# Mutational analysis of an antibody Fv against an HTH HARE-type domain

The site on this target, an HTH HARE-type domain-containing protein from the Terrabacteria group, poses a problem of mixed chemistry. Aliphatic side chains on its helices lie among several carboxylates and an arginine, so a binder has to cover nonpolar surface while accommodating charges of both signs.

Target sequence: MTVDDWVLEAVQLAGANGATVRDVQRRIDERHYEELAIDTIEASLATLLISERVTEQDGRWTFVRKTTKEDALKRLFGDA

Starting Fv: VH: EVTLKESGPALVKPTQTLTLTCTFSGFSIATSDFTYGWIRQPPGKALEWLANIRFDDKKYYNPSLKNRLTISKDTSKNQVVLTMTNMDPVDTATYYCARGTPFSWSVWGQGTMVTVSS VL: DIQMTQSPSSLSASVGDRVTITCLASEDIKQLLAWYQQKPGKAPKLLIYAADKLQSGVPSRFSGSGSGTDYTLTISSLQPEDFATYYCQQAWSYPRTFGGGTKVEIK

Computed backbone of the complex, before any changes:
């Protein structure tokens, strides 16, 4: 597990409301018992932003989900 | 609405210390995860970054000016303060405060013109 | 320190023209580059961050591209309100550094 994996997980768990940098730090500490430095988290967020795994607006970070073929089929035909 | 407003003296004599205050409205600097910065622009010239203070109080200074600059937050007044010592006529510029993230300055103050002259 | 070299320093263009401004970094800045627009007597306004991401509220005729050391701001069809000076800024390392600016003037 890399730092980028933990940061991405924390952003994903924050849902549509997104996470601030301190939210990401807190979520990683709660889940992995490791308080990462803010500099480390910000560097990771930069990498994830450039690779389009997250987006940022007004200091809040949101997970970017790619639609898979399977997800598209579920949307068209449902699970019911 | 988020606004930033610079305040301070318009005229400073050489060798004096300049103190600039950026007052934030529409959000709290005490509870936000932004970076706050000062950028200046001499008349007709390019922008020059001066200093940042991060939400957790980590500070960064332009090394060409490091011994002259001090940046601080006053969360009770919702303000960021820049102090610049030993002013010189070459420091004549418009001084901006800004709010941003690691990547950019998304909100700027209107700027305040500071003239350094005998 | 990372030096940012902008070109051209000025250009003249007509409404409707496609305008391209370049910014060269002295070392790889990992696409951590922002573009600002500044009109006389006004504060800079953020247009593009992270090389190619459009700031909220910025018209889609503005676009950014590039990687490594070479970056470009493009205005696809110049409008009267686009006559301004444009600055790039790298956000990869400290000190944060700006390009020298590109003044876009009416022809």
């Amino acid at each position: 597990m890399t730092v980028d994996d933990w940061v991405l997980e924390a952003v994903q768990l924050a849902g549509a409301n997104g996470a601030t940098v301190r939210d990401v730090q807190r979520r990683i500490d709660e889940r992995h018992y490791e308080e990462l430095a803010i500099d480390t988290i910000e560097a990771s967020l930069a990498t994830l932003l450039i690779s389009e795994r997250v987006t940022e607006q007004d200091g809040r970070w949101t997970f970017v989900r790619k639609t898979t073929k399977e997800d598209a089929l579920k949307r068209l035909f449902g699970d019911a | 609405e988020v606004t930033l407003k610079e305040s301070g003296p318009a005229l400073v004599k050489p060798t004096q210390t300049l103190t600039l205050t950026c007052t934030f409205s529409g959000f709290s600097i005490a509870t936000s995860d932004f970076t706050y910065g000062w950028i200046r622009q001499p008349p007709g010239k390019a922008l020059e970054w001066l200093a940042n203070i991060r939400f957790d109080d980590k500070k960064y200074y332009n090394p060409s000016l490091k011994n002259r600059l001090t940046i601080s937050k006053d969360t009770s007044k919702n303000q960021v303060v820049l102090t610049m010592t030993n002013m010189d006529p070459v420091d004549t510029a418009t001084y901006y405060c800004a709010r941003g993230t690691p990547f950019s300055w998304s909100v700027w103050g209107q700027g305040t013109m500071v003239t350094v002259s005998s | 320190d990372i030096q940012m070299t902008q070109s051209p320093s000025s250009l003249s263009a007509s409404v409707g023209d496609r305008v391209t401004i370049t910014c060269l970094a002295s070392e790889d800045i990992k696409q951590l580059l922002a573009w600002y627009q500044q009109k006389p007597g006004k504060a800079p306004k953020l247009l593009i961050y992270a090389a190619d991401k459009l700031q909220s509220g910025v018209p889609s005729r503005f676009s950014g591209s590039g990687s490594g050391t070479d970056y470009t701001l493009t205005i696809s069809s110049l409008q009267p309100e686009d006559f301004a000076t444009y600055y790039c800024q790298q956000a990869w390392s400290y000190p944060r550094t700006f390009g020298g600016g590109t003044k876009v003037e009416i022809k």

All structures and binding outcomes here are computed predictions, and none has been tested by experiment. Numbering is sequential along each chain and follows no antibody scheme. Binder residues are marked heavy-chain or light-chain, and each step compares one mutation with the incumbent, the best design up to that point.

Step 1. Mutating heavy-chain aspartate 33 to glutamate is predicted to render the binder far less potent at binding the target. In CDR-H1, the aspartate rests against target Thr20 and Arg22, hydrogen-bonds to Thr20 and to the backbone of Val21 and Arg22, and forms a salt bridge with Arg22. The mutant yields no reliable model of the complex. Because the charge is unchanged, the extra methylene probably spoils a close geometric fit. The starting design remains the incumbent.

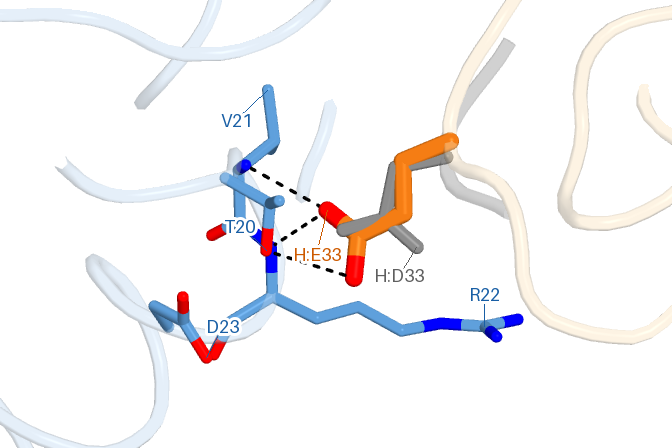
Heavy-chain aspartate 33 (gray) to glutamate (orange), with target Thr20, Val21, Arg22 and Asp23 in blue. These views use one predicted model apiece and draw its polar contacts as dashes; the text counts only contacts that most of the models share.

Step 2. Changing heavy-chain phenylalanine 55 to glutamate likely disfavors complex formation, and strongly so. This CDR-H2 ring lies against target Val21, Arg22 and Ile38, whereas the glutamate variant cannot be placed with confidence. A carboxylate presumably makes a poor cover for this largely nonpolar patch, even with an arginine nearby. The phenylalanine stays.

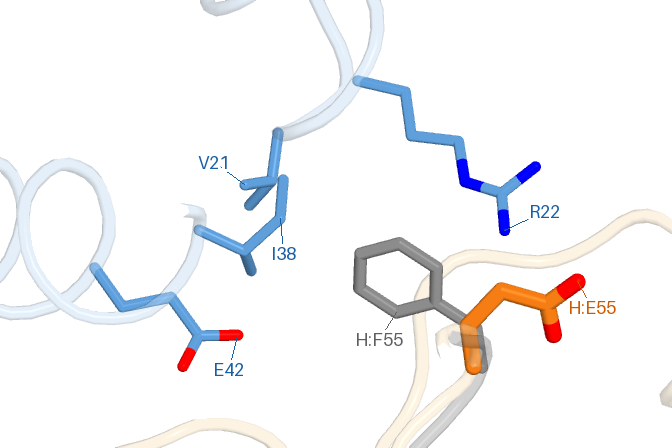
Heavy-chain phenylalanine 55 to glutamate, with target Val21, Arg22, Ile38 and Glu42.

Step 3. As for light-chain glutamine 31 to arginine, the binder is predicted to end up binding about as well as before. Both side chains contact target Ile50 from CDR-L1, probably through their methylene groups, and the added charge finds no partner. The mutation is not carried forward.

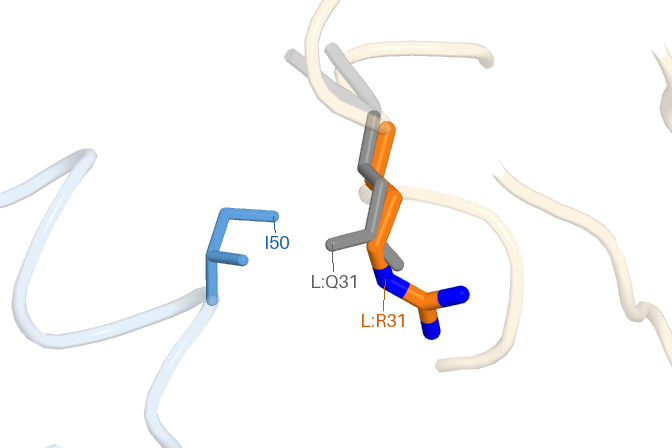
Light-chain glutamine 31 to arginine, with target Ile50.

Step 4. If light-chain leucine 32 is changed to alanine, binding is expected to weaken greatly. The CDR-L1 leucine covers Ala46 and Ile50, a turn apart on a target helix, and no dependable bound arrangement emerges without it. A methyl group seems too short to reach this hydrophobic surface, and the leucine is retained.

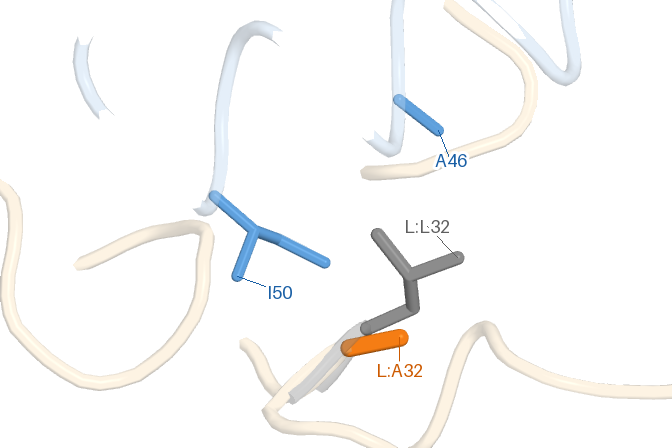
Light-chain leucine 32 to alanine, with target Ala46 and Ile50.

Step 5. Mutating heavy-chain arginine 54 to lysine renders the modelled binder neither more nor less potent. The lysine keeps the CDR-H2 salt bridges to target Asp39 and Glu42 but gives up contact with Ile38. Meanwhile, heavy-chain Asp56 settles against target Ile38, and heavy-chain Lys58 against target Asp39. Either cation appears to serve this acidic patch, and the incumbent keeps its arginine.

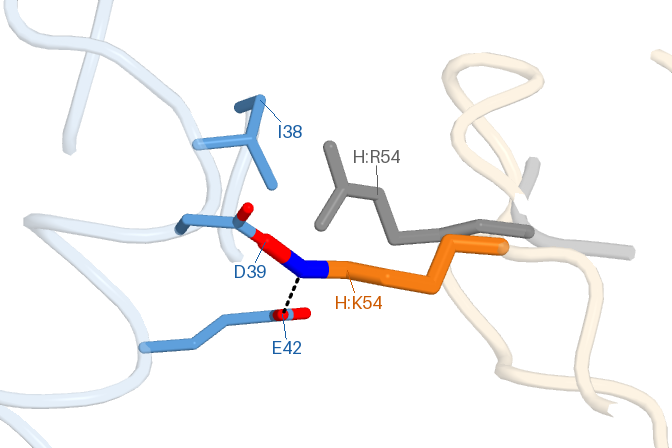
Heavy-chain arginine 54 to lysine, with target Ile38, Asp39 and Glu42.

Step 6. Changing heavy-chain phenylalanine 55 to valine likely disfavors complex formation. The mutant complex is too uncertain for its contacts to be read. Valine is nonpolar, but its short, branched side chain probably cannot span target Val21, Arg22 and Ile38 as the ring does. The mutation is discarded.

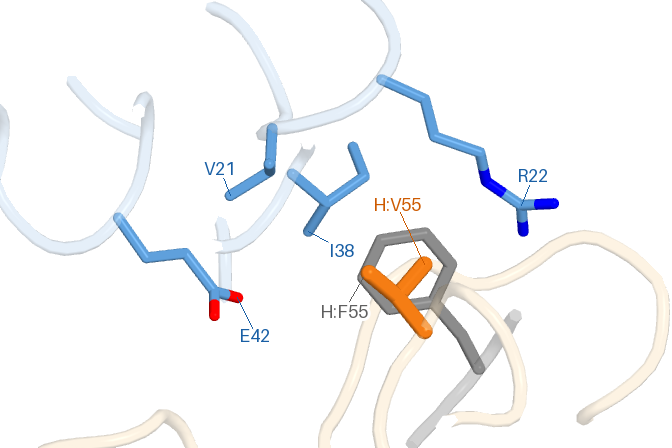
Heavy-chain phenylalanine 55 to valine, with target Val21, Arg22, Ile38 and Glu42.

Step 7. As for heavy-chain alanine 30 to glutamine, computed binding ends up about where it was. This CDR-H1 position only grazes target Arg22 with either residue, so the longer polar side chain adds no evident interaction. The alanine remains.

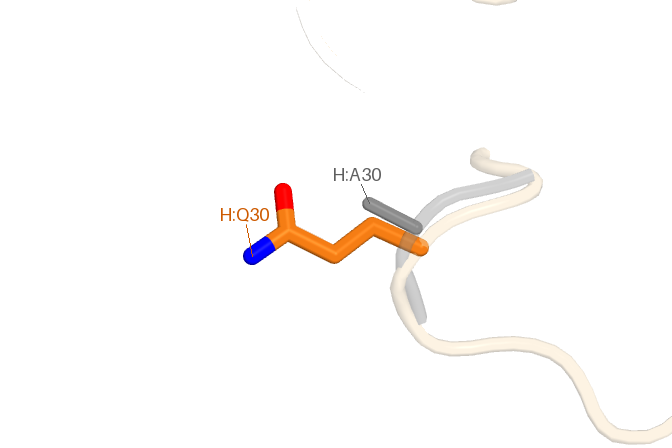
Heavy-chain alanine 30 to glutamine, with no target residue near enough to be drawn.

Step 8. If heavy-chain proline 102 is changed to alanine, binding is predicted to improve greatly. The proline in CDR-H3 presses against target Glu42, while the alanine scarcely reaches it. Reduced contact does not by itself explain the gain. Removing the proline ring may let the loop adopt a more suitable backbone shape, or may relieve crowding at the carboxylate. This variant becomes the incumbent.

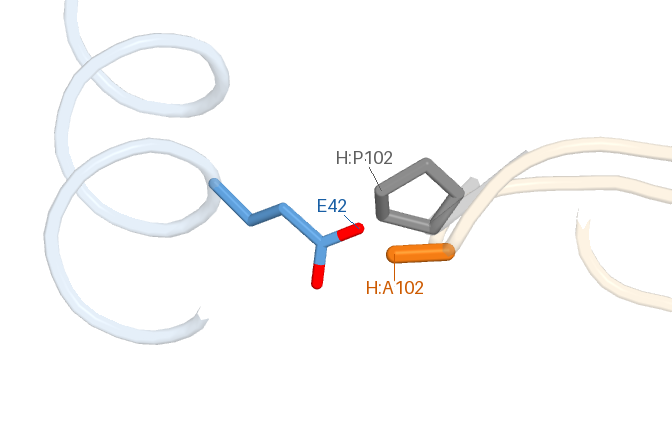
Heavy-chain proline 102 to alanine, with target Glu42.

Step 9. Mutating heavy-chain phenylalanine 55 to glycine is expected to render the binder much less potent. No side chain remains to cover target Val21, Arg22 and Ile38, and the complex cannot be modelled reliably. Lost packing is the probable cause, perhaps compounded by a more flexible CDR-H2. The incumbent stands.

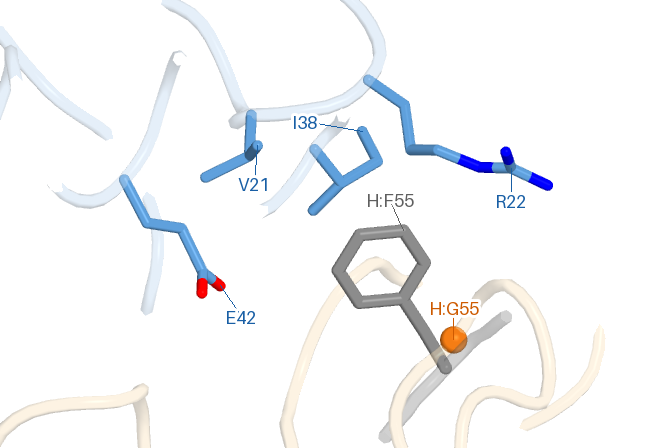
Heavy-chain phenylalanine 55 to glycine, with target Val21, Arg22, Ile38 and Glu42.

Step 10. Changing light-chain lysine 53 to asparagine likely disfavors complex formation by a wide margin. The CDR-L2 lysine lies along target Leu49 and forms a salt bridge with Glu52, whereas asparagine merely brushes Leu49 and Thr55. Lysine appears to suit this spot by offering both a hydrocarbon stem and a charged tip. It may also offset repulsion between light-chain Asp52 and target Glu52. The lysine is kept.

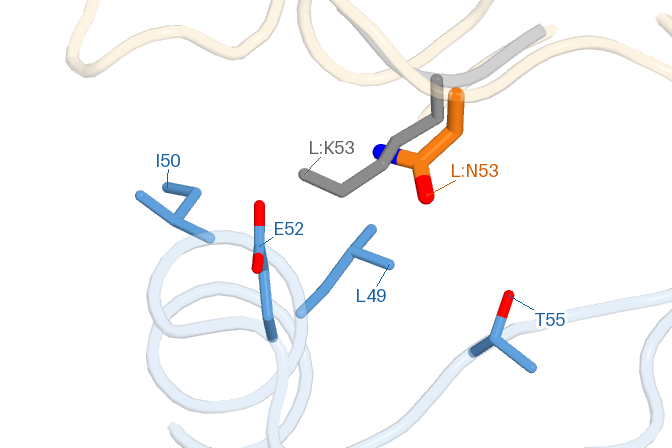
Light-chain lysine 53 to asparagine, with target Leu49, Ile50, Glu52 and Thr55.

Step 11. As for heavy-chain tyrosine 60 to tryptophan, the binder ends up binding better in the prediction. The CDR-H2 tyrosine makes only marginal contact with target Asp39, and the tryptophan has no persistent contact with the target, so direct interactions do not account for the gain. The mutation joins heavy-chain Ala102 in the new incumbent.

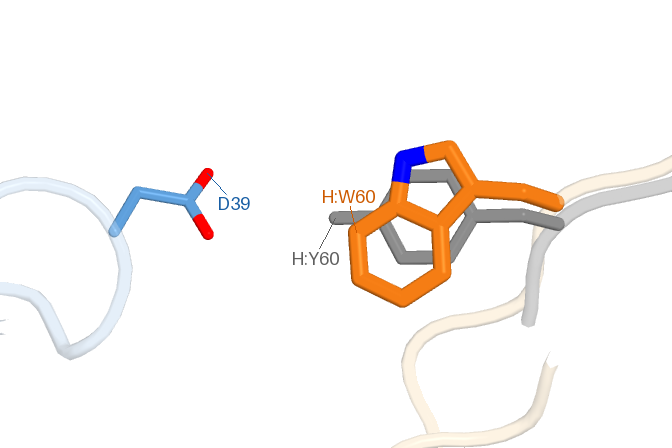
Heavy-chain tyrosine 60 to tryptophan, with target Asp39.

Step 12. If light-chain glutamine 31 is changed to tryptophan, binding is expected to weaken. The indole meets target Ile50, as glutamine and arginine do, and the contacts reveal no clear cause. The position may accommodate a flexible polar chain more readily than a rigid, bulky ring. The glutamine stays.

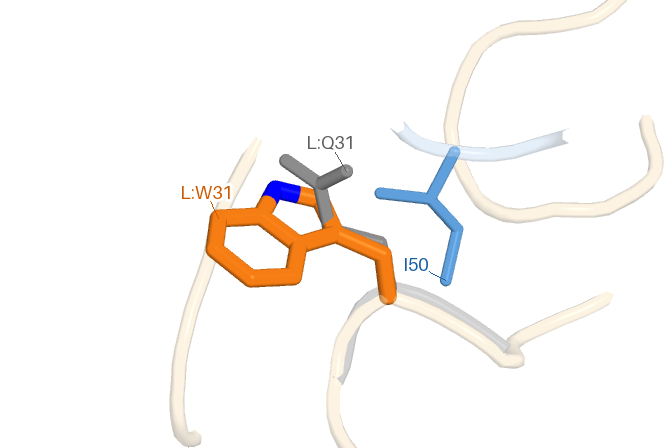
Light-chain glutamine 31 to tryptophan, with target Ile50.

Step 13. Mutating light-chain alanine 91 to serine leaves the binder's predicted potency about the same. Neither residue engages the target consistently from this CDR-L3 position, which fits the indifference to an added hydroxyl. The incumbent is unchanged.

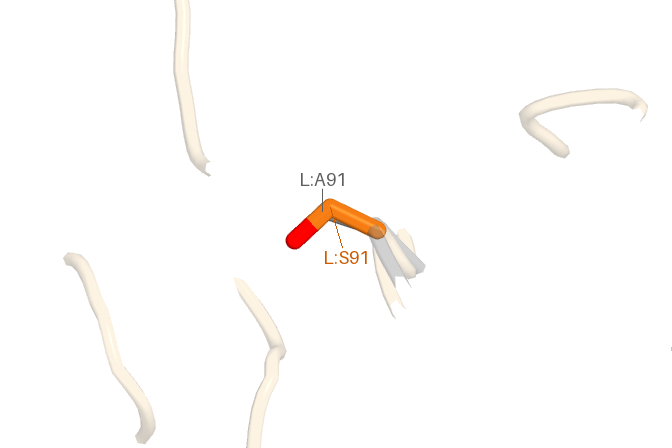
Light-chain alanine 91 to serine, with no target residue close enough to appear.

Step 14. Changing heavy-chain phenylalanine 55 to tyrosine likely disfavors complex formation severely. The ring still sits against target Val21, Arg22 and Ile38, so the loss is not apparent from the contacts. The hydroxyl may be crowded, or may shed water without gaining a hydrogen bond. Together with the glutamate, valine and glycine variants, this suggests a need for a side chain that is both large and wholly nonpolar. Phenylalanine is again retained.

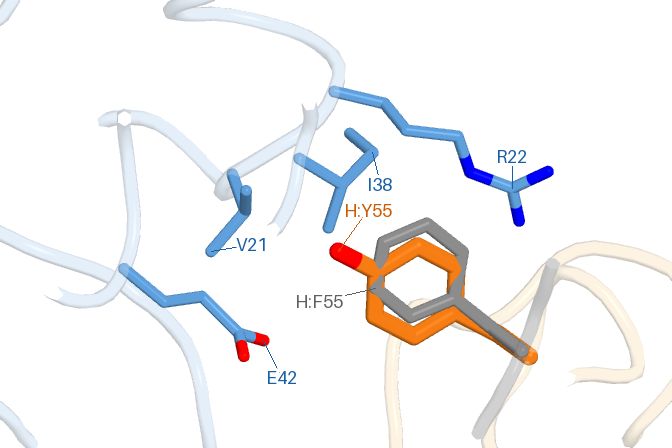
Heavy-chain phenylalanine 55 to tyrosine, with target Val21, Arg22, Ile38 and Glu42.

Step 15. As for heavy-chain aspartate 33 to glutamate, now made alongside heavy-chain Trp60 and Ala102, the binder is predicted to end up binding worse. Glutamate preserves the packing and hydrogen bonds around target Thr20, Val21 and Arg22 but loses the salt bridge to Arg22. The backbone hydrogen bond from heavy-chain Ser32 to that arginine also disappears. A new salt bridge between heavy-chain Arg99 and target Asp58 apparently fails to compensate. As in step 1, the longer side chain seems to disturb the local fit, and aspartate is kept.

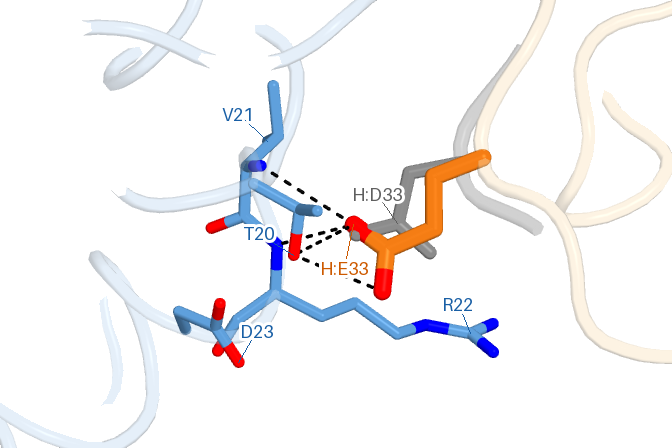
Heavy-chain aspartate 33 to glutamate, with target Thr20, Val21, Arg22 and Asp23.

Step 16. If heavy-chain tryptophan 105 is changed to leucine, binding is predicted to improve. Neither side chain maintains contact with the target, so the effect is presumably indirect, perhaps through the shape of CDR-H3 or its seating against the light chain. The leucine is carried into the incumbent.

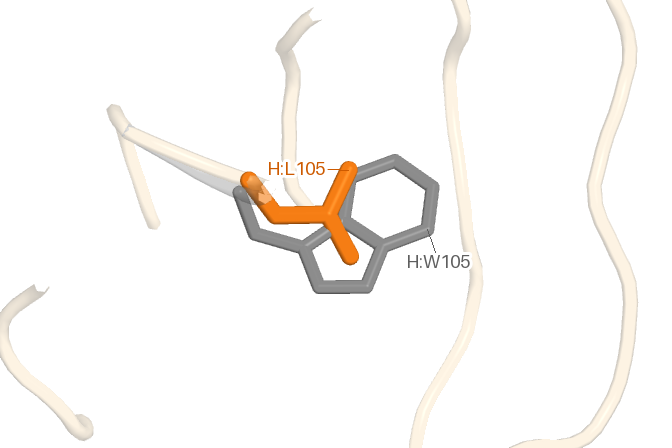
Heavy-chain tryptophan 105 to leucine, with no target residue near enough to be shown.

Step 17. Mutating light-chain lysine 53 to aspartate is expected to render the binder less potent. The salt bridge to target Glu52 is lost and contact with Leu49 dwindles, although heavy-chain Phe103 gains packing against target Leu45 and Leu49. Like asparagine, aspartate lacks the reach and positive charge that this position appears to need, and it adds a carboxylate to an already acidic neighborhood. The lysine remains.

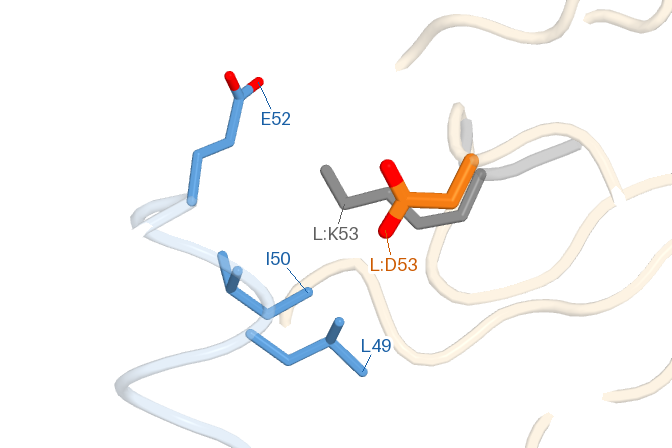
Light-chain lysine 53 to aspartate, with target Leu49, Ile50 and Glu52.

The best design overall is the incumbent from step 16, which carries three heavy-chain mutations: tyrosine 60 to tryptophan, proline 102 to alanine and tryptophan 105 to leucine. Its interface is modelled with confidence, and it is predicted to bind far better than the starting Fv.

Final Fv: VH: EVTLKESGPALVKPTQTLTLTCTFSGFSIATSDFTYGWIRQPPGKALEWLANIRFDDKKWYNPSLKNRLTISKDTSKNQVVLTMTNMDPVDTATYYCARGTAFSLSVWGQGTMVTVSS VL: DIQMTQSPSSLSASVGDRVTITCLASEDIKQLLAWYQQKPGKAPKLLIYAADKLQSGVPSRFSGSGSGTDYTLTISSLQPEDFATYYCQQAWSYPRTFGGGTKVEIK

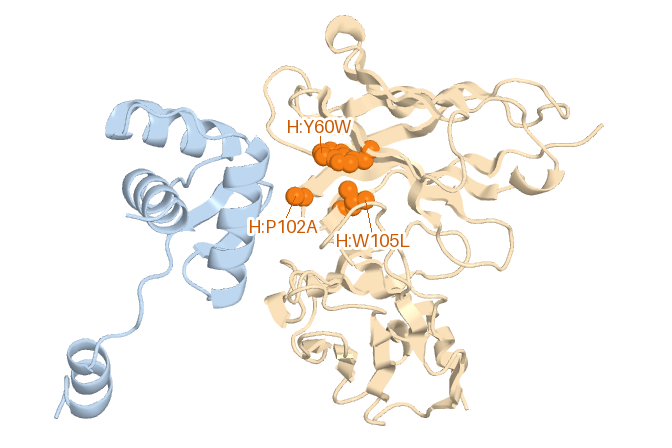
The whole final complex, with the target in pale blue, the binder in pale orange and the side chains that differ from the start as orange spheres.

For this target, the predictions favor matching each charged patch with an opposite charge of suitable length. That means a short aspartate at heavy-chain 33 for target Thr20 and Arg22, arginine or lysine at heavy-chain 54 for target Asp39 and Glu42, and lysine at light-chain 53 to cross target Leu49 and reach Glu52. On the nonpolar surface, they favor phenylalanine at heavy-chain 55 over target Val21 and Ile38, and leucine at light-chain 32 over target Ala46 and Ile50. Heavy-chain Phe103 also covers target Ala46 and Trp61, although no mutation tests its role.

The predictions argue against lengthening heavy-chain Asp33, shrinking heavy-chain Phe55 or adding polarity to it, truncating light-chain Leu32, placing a short neutral or acidic residue at light-chain 53, and putting tryptophan at light-chain 31. They favor keeping the main contacts intact and refining positions that touch the target little or not at all, here with heavy-chain Trp60, Ala102 and Leu105.